Researcher: The surface this minibinder covers is a patch of helices and loops on an annexin from the Mortierellaceae fungi, mixing nonpolar side chains with polar and charged ones.

The target sequence is: MAPAIPPELTFDLQNIHTAIGYAVADQEALVNIIGRREYQQLVTIARQYKASYGVDLSAELDRKIIGSLGSLLAGACQHKVIAEVQYLHKAGKSNRKYETLRKKDTAIEVFCEILVGSTSEEIEELKEAYTAVHQSDLKEHVLSFCKLEETKKFFTAILEPKEEKPFENLEESIEKLRKLLEEAKDLNKTLEYISSLTTAQVHTLVRTYNSIHRKAHVVTTIEKNFTHKGEILDLLLYTVMQGADPARHVALRFEESMEGLGTNEDHLSRLVIRNRGKFMEKVKAAYHMDYNRTLADRIRGDTSGLYSHLVCHLIHQTI

The starting binder, 64 residues long, is: MSDEEIEDLAVQLAAYILYVALDRDRDDRDDRDDDRDDEDDRSMARSAREAAQEFLNRMRRRRR

In silico complex, binder last:
């Protein structure tokens, strides 16, 4: 049996139902109620909403509220695994409404965001959940978007179950990386090596390398030695940056979602939904350090209206 | 993941599986006058709950 919910969430549940039920949903009320709550409270509210009213809260929010605001409200009330399965499935698909008017992520970019840096356990959860929802294989789905054999090898390796273990000889592993980067200068073999490691191993390898080679940070060495831009270089940089400092890397992706002409609201929303809670405090600190302004101020400057308010609420979730 | 979080995931997963199944079925029926009857909807909902329960059972075994 589902546990009873706290009285204050019961009022939230009822008020959300009322706000959705108007002919035109009361969007301001929804942003105020949903934006004020922590992730776990919202998932609890969504469970009780289904139990009390017979419909899925996230589906109703997305149906009743058009655009990025509706999608973000819906995502805020979803369990993270479900949101990620949704993002993986929809990656690379046409926006039904305004495809040509907004910046769009490639499918490969979305797959990287969700899969790179995840633990073996998290990846297995995603694979099983994807099969349960779509009755198809996540690996086959991801690989169907890969045009290069090297990209196929990369995602095959990322998706492969790996034993969590430390390096047998870290010094040899560091030397292997150095030789690939500085002597062979072989982008494909470097990516193949990095992708064969667990997330914890990549973190250890990259951070130890950087500690030893203070003037020759791994990212700097990669950029110096591999001058041709391309998908393979992007995959390597993504993996190394995520391994070195996840919070700083996510902060960079927040900036990327907002820099240039217009805001990539789908990317921004995905970053908020996937990184909210305790980890977001580290992201906000890294953002302030690297860009000399708060993440909230950056968001307010590049977004507007209730969407902007909701994003700013969600980045302040702590648990 | 706590037992409460796992249960919340299972409930939402069942609902989302059903949502995806109904969305697919609606698209297939655009060219027909016949609507899906209540037995088809109950069958999809049962299948969604069964899939979510199987996922939950695997998660609990793995997290032991």
């Amino acid at each position: 049996m589902a546990p009873a919910i706290p009285p204050e969430l019961t009022f939230d549940l009822q008020n959300i139902h009322t706000a959705i039920g108007y002919a035109v949903a009361d969007q301001e009320a929804l942003v105020n109620i949903i934006g004020r709550r922590e992730y776990q409270q919202l998932v609890t509210i969504a469970r009780q909403y289904k139990a009390s009213y017979g419909v899925d809260l996230s589906a109703e929010l997305d149906r009743k509220i058009i655009g990025s605001l509706g999608s973000l409200l819906a995502g805020a009330c979803q369990h993270k695994v479900i949101a990620e399965v949704q993002y993986l499935h929809k990656a690379g698909k046409s926006n039904r409404k305004y495809e040509t008017l907004r910046k769009k992520d490639t499918a490969i970019e979305v797959f990287c965001e969700i899969l790179v840096g995840s633990t073996s356990e998290e990846i297995e959860e995603l694979k099983e959940a994807y099969t349960a929802v779509h009755q198809s294989d996540l690996k086959e789905h991801v690989l169907s978007f890969c045009k290069l054999e090297e990209t196929k090898k990369f995602f095959t390796a990322i998706l492969e179950p790996k034993e969590e273990k430390p390096f047998e000889n870290l010094e040899e592993s560091i030397e292997k990386l150095r030789k690939l980067l500085e002597e062979a200068k072989d982008l494909n073999k470097t990516l193949e090596y990095i992708s064969s490691l667990t997330t914890a191993q990549v973190h250890t390898l990259v951070r130890t390398y950087n500690s030893i080679h203070r003037k020759a940070h791994v990212v700097t060495t990669i950029e110096k030695n591999f001058t041709h831009k391309g998908e393979i270089l992007d995959l390597l940089l993504y993996t190394v940056m995520q391994g070195a400092d996840p919070a700083r890397h996510v902060a960079l992706r927040f900036e990327e979602s907002m820099e240039g002409l217009g805001t990539n609201e789908d990317h921004l929303s995905r970053l908020v939904i996937r990184n909210r809670g305790k980890f977001m405090e580290k992201v906000k600190a890294a953002y302030h350090m690297d860009y000399n302004r708060t993440l909230a101020d950056r968001i307010r400057g590049d977004t507007s209206g209730l969407y902007s308010h909701l994003v700013c609420h969600l980045i302040h979730q702590t648990i | 993941m706590s037992d409460e979080e796992i249960e919340d995931l299972a409930v939402q997963l069942a609902a989302y599986i059903l949502y995806v199944a109904l969305d697919r079925d609606r698209d297939d029926r655009d060219d027909r006058d016949d609507d899906r009857d209540d037995e088809d909807d109950r069958s999809m909902a049962r299948s969604a709950r069964e899939a979510a329960q199987e996922f939950l059972n695997r998660m609990r075994r793995r997290r032991r």

Modeller: All the structures and binding effects we discuss are computed predictions, not measurements.

Researcher: Could you tell me whether F55E, in the binder's second helix, is likely to hurt the interaction?

Modeller: Yes, it is predicted to hurt. An aromatic side chain becomes an acid, but neither version has a reliable placement on the target, so contacts can't explain the loss. The starting design remains the parent, the best design so far, on which the next mutant is built.

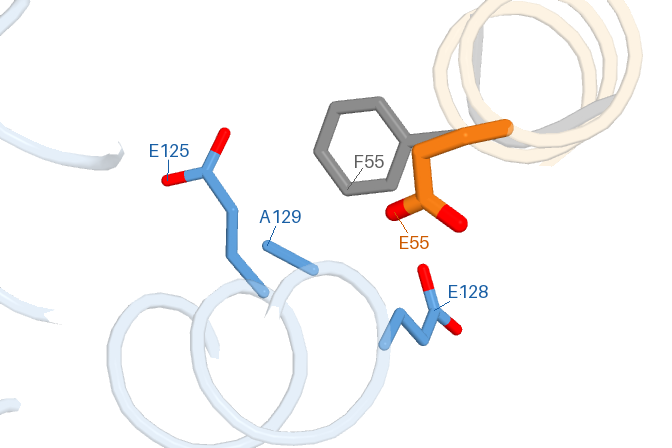
F55E is shown with target E125, E128 and A129, with the old side chain gray, the new one orange and target residues blue. The close-ups each come from a single predicted structure, whose polar contacts are dashed; the text follows the consensus of the predictions, so the two can differ.

Researcher: Does E5D, early in the first helix, bring stronger binding than the parent's?

Modeller: Yes, stronger binding is predicted. The binder now has a credible position on the target, with its D5 hydrogen-bonded to target H79. Aspartate keeps the charge on a shorter arm, which may suit that histidine, though there is no dependable earlier contact for comparison. This mutant becomes the parent.

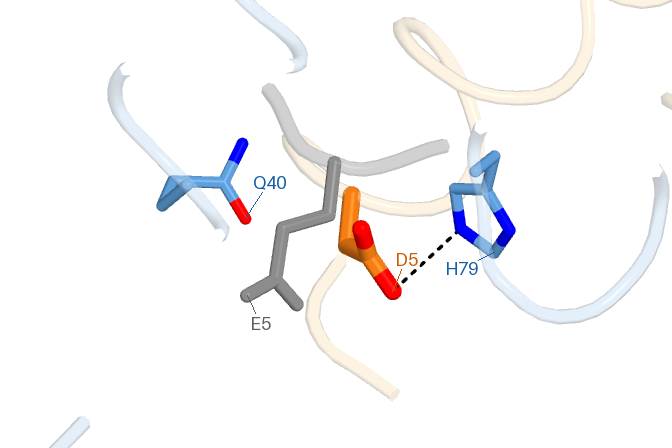
E5D is shown with target Q40 and H79.

Researcher: Is V11A/I17T/R62F likely to harm binding?

Modeller: No, it is predicted to be neutral. In the first helix, V11A gives up a faint touch on target R47, and I17T loses most of its packing against target A132 and V133. In the second, R62F trades a salt bridge to target E128 for packing against it. Binder L13 picks up target A129, A132 and V133, perhaps compensating. The parent stays.

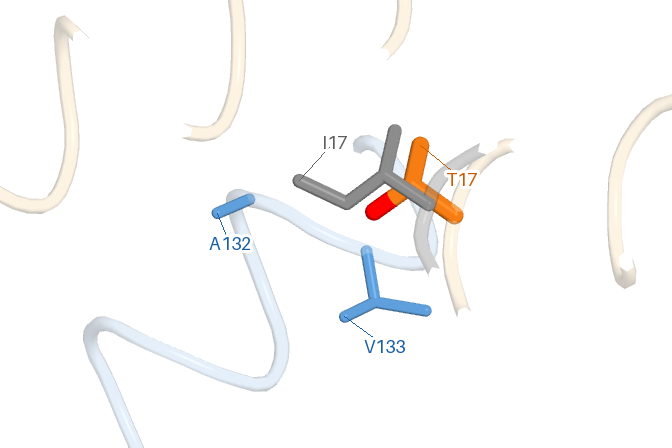
I17T is shown with target A132 and V133.

Researcher: Would you expect V11D/Q12Y/M59H to loosen the binder's hold?

Modeller: Yes, the predicted hold loosens greatly, and the binder can no longer be placed reliably. In the parent, V11 grazes target R47, and M59 in the second helix rests on target E125. Binder Q12 hydrogen-bonds to the backbone of target C77 and H79 while nestling against Q78, H79 and I82. A bulky tyrosine may not fit that arrangement, but the three mutations can't be separated here. None is kept.

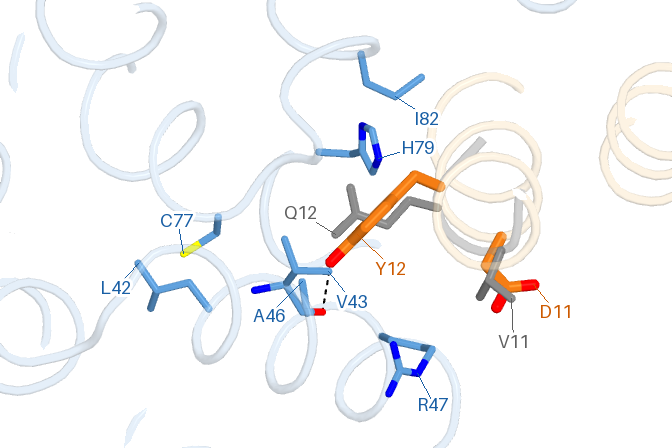
Q12Y and V11D are shown with target residues including R47, C77, H79 and I82.

Researcher: Is Y16K/R58K/R62H neutral as far as binding goes?

Modeller: Yes, neutral in the prediction. Binder Y16, in the first helix, lies against target I82, Q86 and V133; lysine keeps the V133 contact and hydrogen-bonds to Q86. In the second helix, R62H loses the salt bridge to target E128, while R58K turns packing on E128 into a salt bridge, possibly replacing it. Binder L13 gains target A129, and binder Y19 leaves target A59. The parent is unchanged.

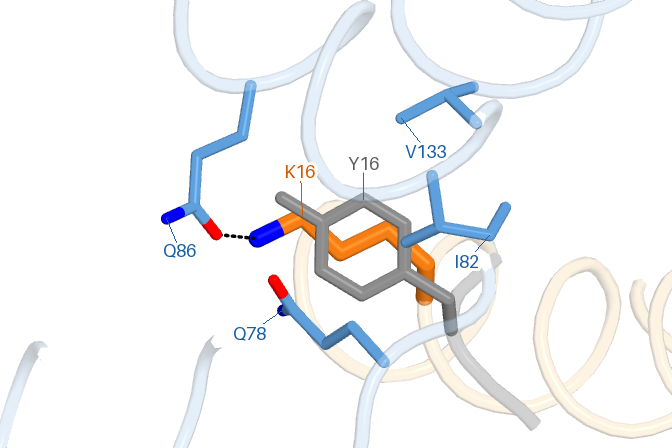
Y16K is shown with target Q78, I82, Q86 and V133.

Researcher: Will the target be bound less tightly after R63Q, near the binder's C-terminus?

Modeller: No, it is predicted to be bound about as tightly. The arginine's salt bridge to target E121 disappears, and glutamine finds no lasting partner. Binder D8 also loses its hydrogen bond to target Q40. Neither link seems to contribute much, as is common when water competes for polar groups. We keep the parent.

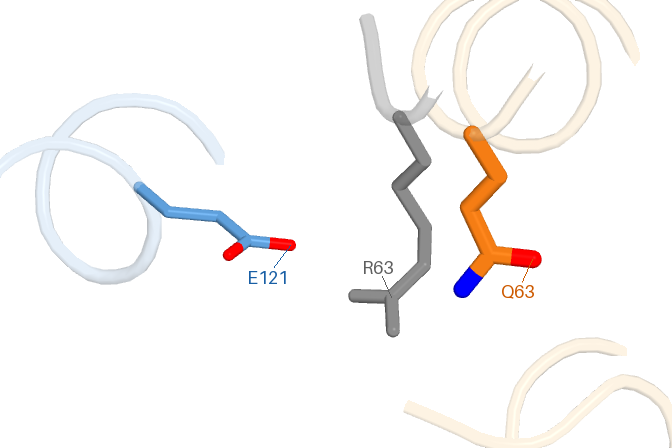
R63Q is shown with target E121.

Researcher: Could you say whether D8F, in the first helix, is likely to hurt the interaction?

Modeller: No, it is predicted to help a great deal. The aspartate hydrogen-bonds to target Q40, touches V43 and forms a salt bridge with R47. Phenylalanine gives up those polar links and settles among target V43, A46, R47, Q78 and H79. The ring probably buries nonpolar surface, including the carbon stems of polar residues, that aspartate covers poorly.

Nearby, binder E7 takes over the salt bridge to target R47, and binder Q12 gains hydrogen bonds to target D56 and S58, though binder Y16 leaves target V133. This is the new parent, carrying E5D/D8F.

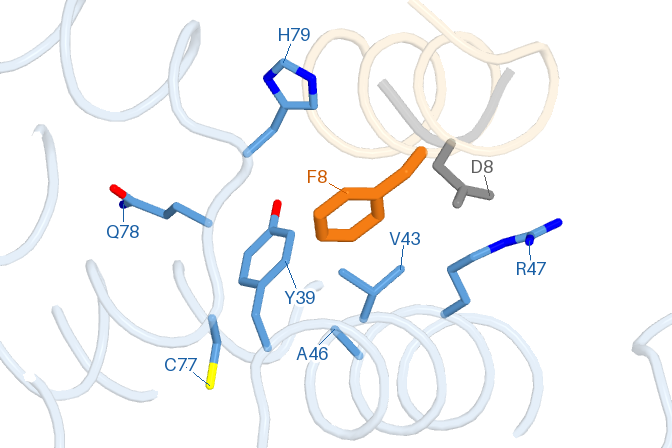
D8F is shown with target residues including V43, A46, R47, Q78 and H79.

Researcher: Does R26A give stronger binding than that parent?

Modeller: No, predicted binding roughly matches it. At this position, far along the first helix, neither side chain has a persistent target contact, so there is presumably little to lose. Binder L13 slips off target A132 without evident cost. The mutation isn't carried forward.

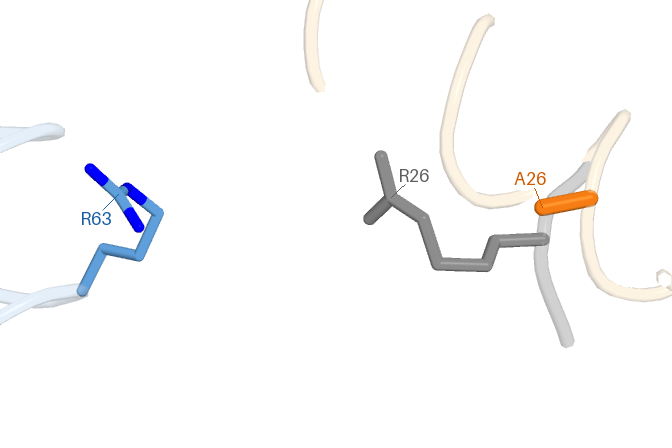
R26A is shown with target R63.

Researcher: Is Q12F likely to be harmful?

Modeller: Yes, it is predicted to be very harmful. The glutamine hydrogen-bonds to target D56 and S58 and to the backbone of C77 and H79. A phenyl ring can't form those bonds, and instead lies against target V43, A46 and H79. Binder F8 loses target A46 and Q78, which suggests the rings compete for space, and binder E7 loses its salt bridge. New packing by binder M1, V11 and Y16 doesn't make up for it.

Both mutants with an aromatic residue at 12 fare badly, so I infer that this site favors a slim amide. The parent keeps Q12.

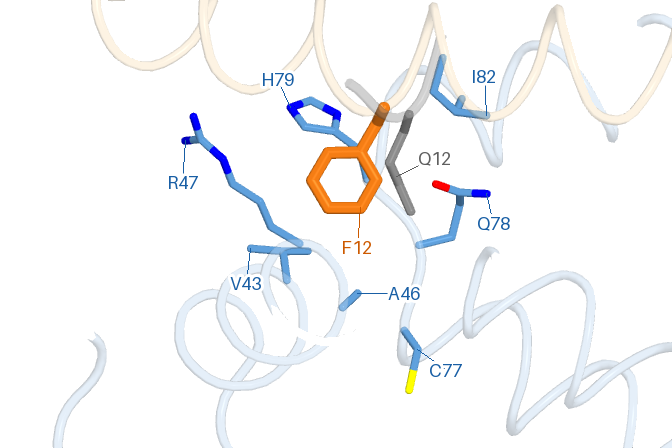
Q12F is shown with target residues including V43, A46, C77 and H79.

Researcher: Would you expect V11M/I17A/A21R, all in the first helix, to loosen the hold?

Modeller: No, the modelled hold tightens. Binder V11 only brushes target K50, whereas the longer methionine lies along R47 and K50. I17A surrenders most of its contact with target A132 and V133. Binder A21 has no stable partner, but arginine reaches far enough to hydrogen-bond to the backbone of target A132 and rest against Q135.

Elsewhere, binder Y19 gains packing and a backbone hydrogen bond at target D56, binder R24 bonds to target Q135, and binder R58 loses a salt bridge to target E128. This comparison can't assign credit among the mutations. All three enter the parent.

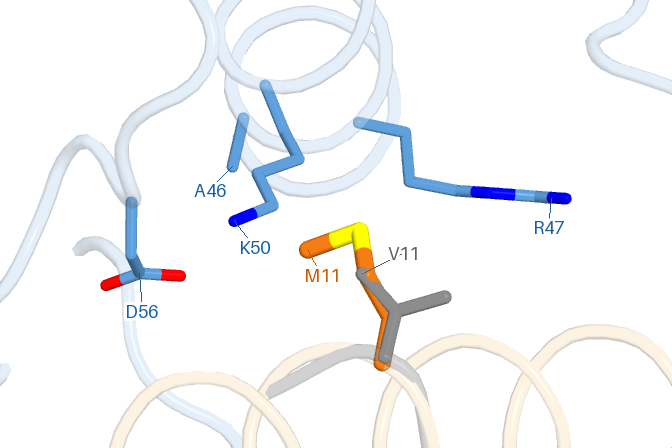
V11M is shown with target A46, R47, K50 and D56.

Researcher: Is Y16E/R36P/M59I a neutral change?

Modeller: Yes, it is computed to be about neutral. In this parent, Y16 hydrogen-bonds to target S58, Q78 and the A59 backbone, and contacts A59, I82 and Q86. Glutamate instead bonds to target Q86 and sits against I82, Q86 and V133. Binder Q12 loses target S58 and I82, and binder Y19 loses its hydrogen bond to target D56. Binder loop position 36 has no steady contact either way, while M59I firms up a marginal touch on target E125. The parent stands.

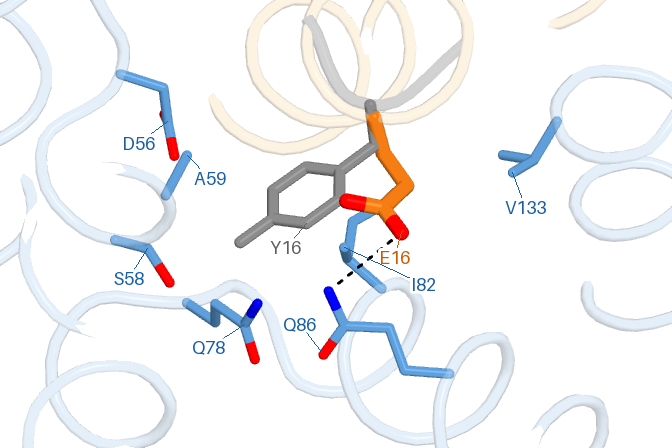
Y16E is shown with target residues including S58, A59, I82, Q86 and V133.

Researcher: Will the target be bound less tightly after Y16E alone?

Modeller: No, about equally tightly in the prediction. Glutamate makes the same contacts, with the same losses at binder Q12 and Y19, so the other two mutations don't appear to mask a penalty. Tyrosine, lysine and glutamate all reach target Q86 and offer some carbon surface for packing, which may be why charge matters little here. Y16 stays.

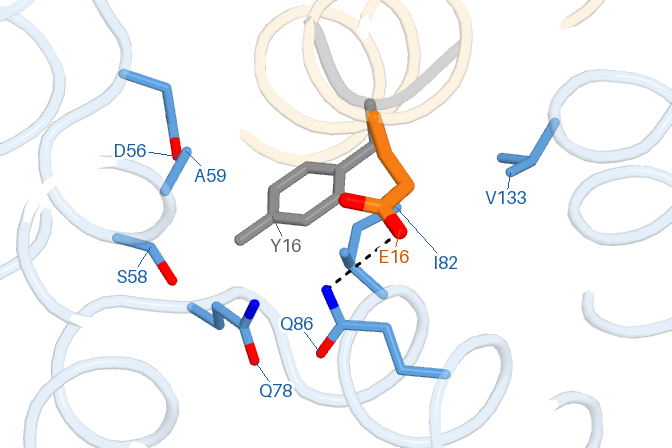
Y16E alone is shown with target residues including Q78, I82, Q86 and V133.

Researcher: Could you tell me whether reverting one position, with R21A, is likely to hurt?

Modeller: Yes, it is predicted to hurt badly. Alanine loses both the hydrogen bond to the target A132 backbone and the contact with Q135. Binder L13 also comes off target A132, and binder Y19 stops packing against target D56. Binder Y16 regains target V133 and binder R58 its salt bridge, but that isn't enough. This mutant isolates R21 as important alongside M11 and A17, probably because it secures this end of the interface. R21 is retained.

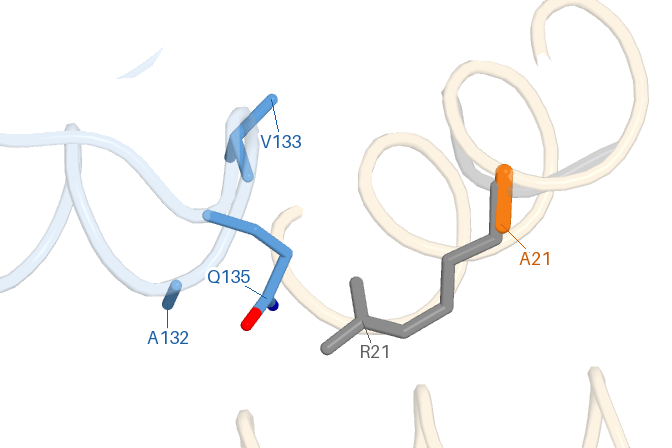
R21A is shown with target A132, V133 and Q135.

Researcher: Does Y19R, in the first helix, bring stronger binding than the parent's?

Modeller: No, expected binding is about the same. Tyrosine rests on target D56 and A59 and hydrogen-bonds to the D56 backbone. Arginine forms a salt bridge with target D62 instead, while binder Q12 loses its bond to target S58. It looks like an even trade, and the parent stays.

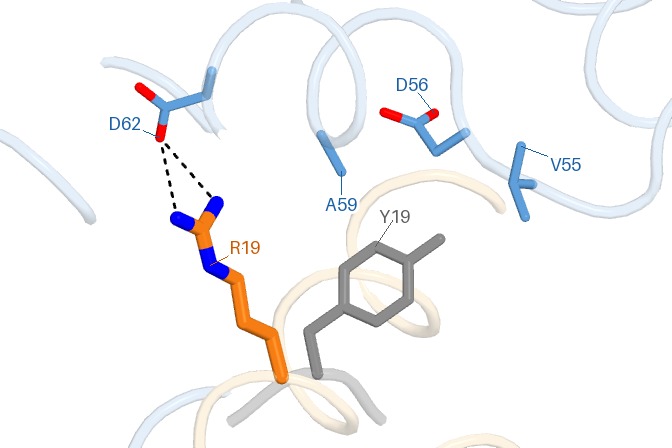
Y19R is shown with target V55, D56, A59 and D62.

Researcher: Which design is best overall?

Modeller: The one carrying E5D/D8F/V11M/I17A/A21R. It is predicted to bind far better than the start, with a confidently modelled interface.

Its sequence is: MSDEDIEFLAMQLAAYALYVRLDRDRDDRDDRDDDRDDEDDRSMARSAREAAQEFLNRMRRRRR

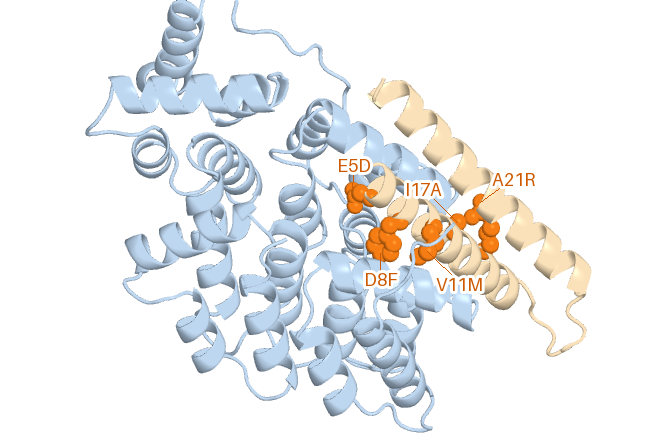
The whole final complex is shown with the target pale blue, the binder pale orange and side chains that differ from the start as orange spheres.

Researcher: So what does this target want from a binder?

Modeller: The predictions favor an interface carried mainly by the binder's first helix. Position 8 suits an aromatic ring against target V43, A46 and R47. Position 12 suits glutamine, bonding to the backbone of target C77 and H79. Position 21 suits arginine, a long hydrogen-bond donor that reaches the target A132 backbone. At position 5, aspartate is favored over glutamate beside target H79.

Binder L9, M11 and L13 add nonpolar packing, as does F55 from the second helix, though their separate contributions to the final interface are untested. Positions 16, 19, 26 and 63 tolerate the substitutions tried, without predicted gain. The predictions argue against an aromatic residue at 12, alanine at 21, aspartate at 8 and, in the starting design at least, glutamate at 55.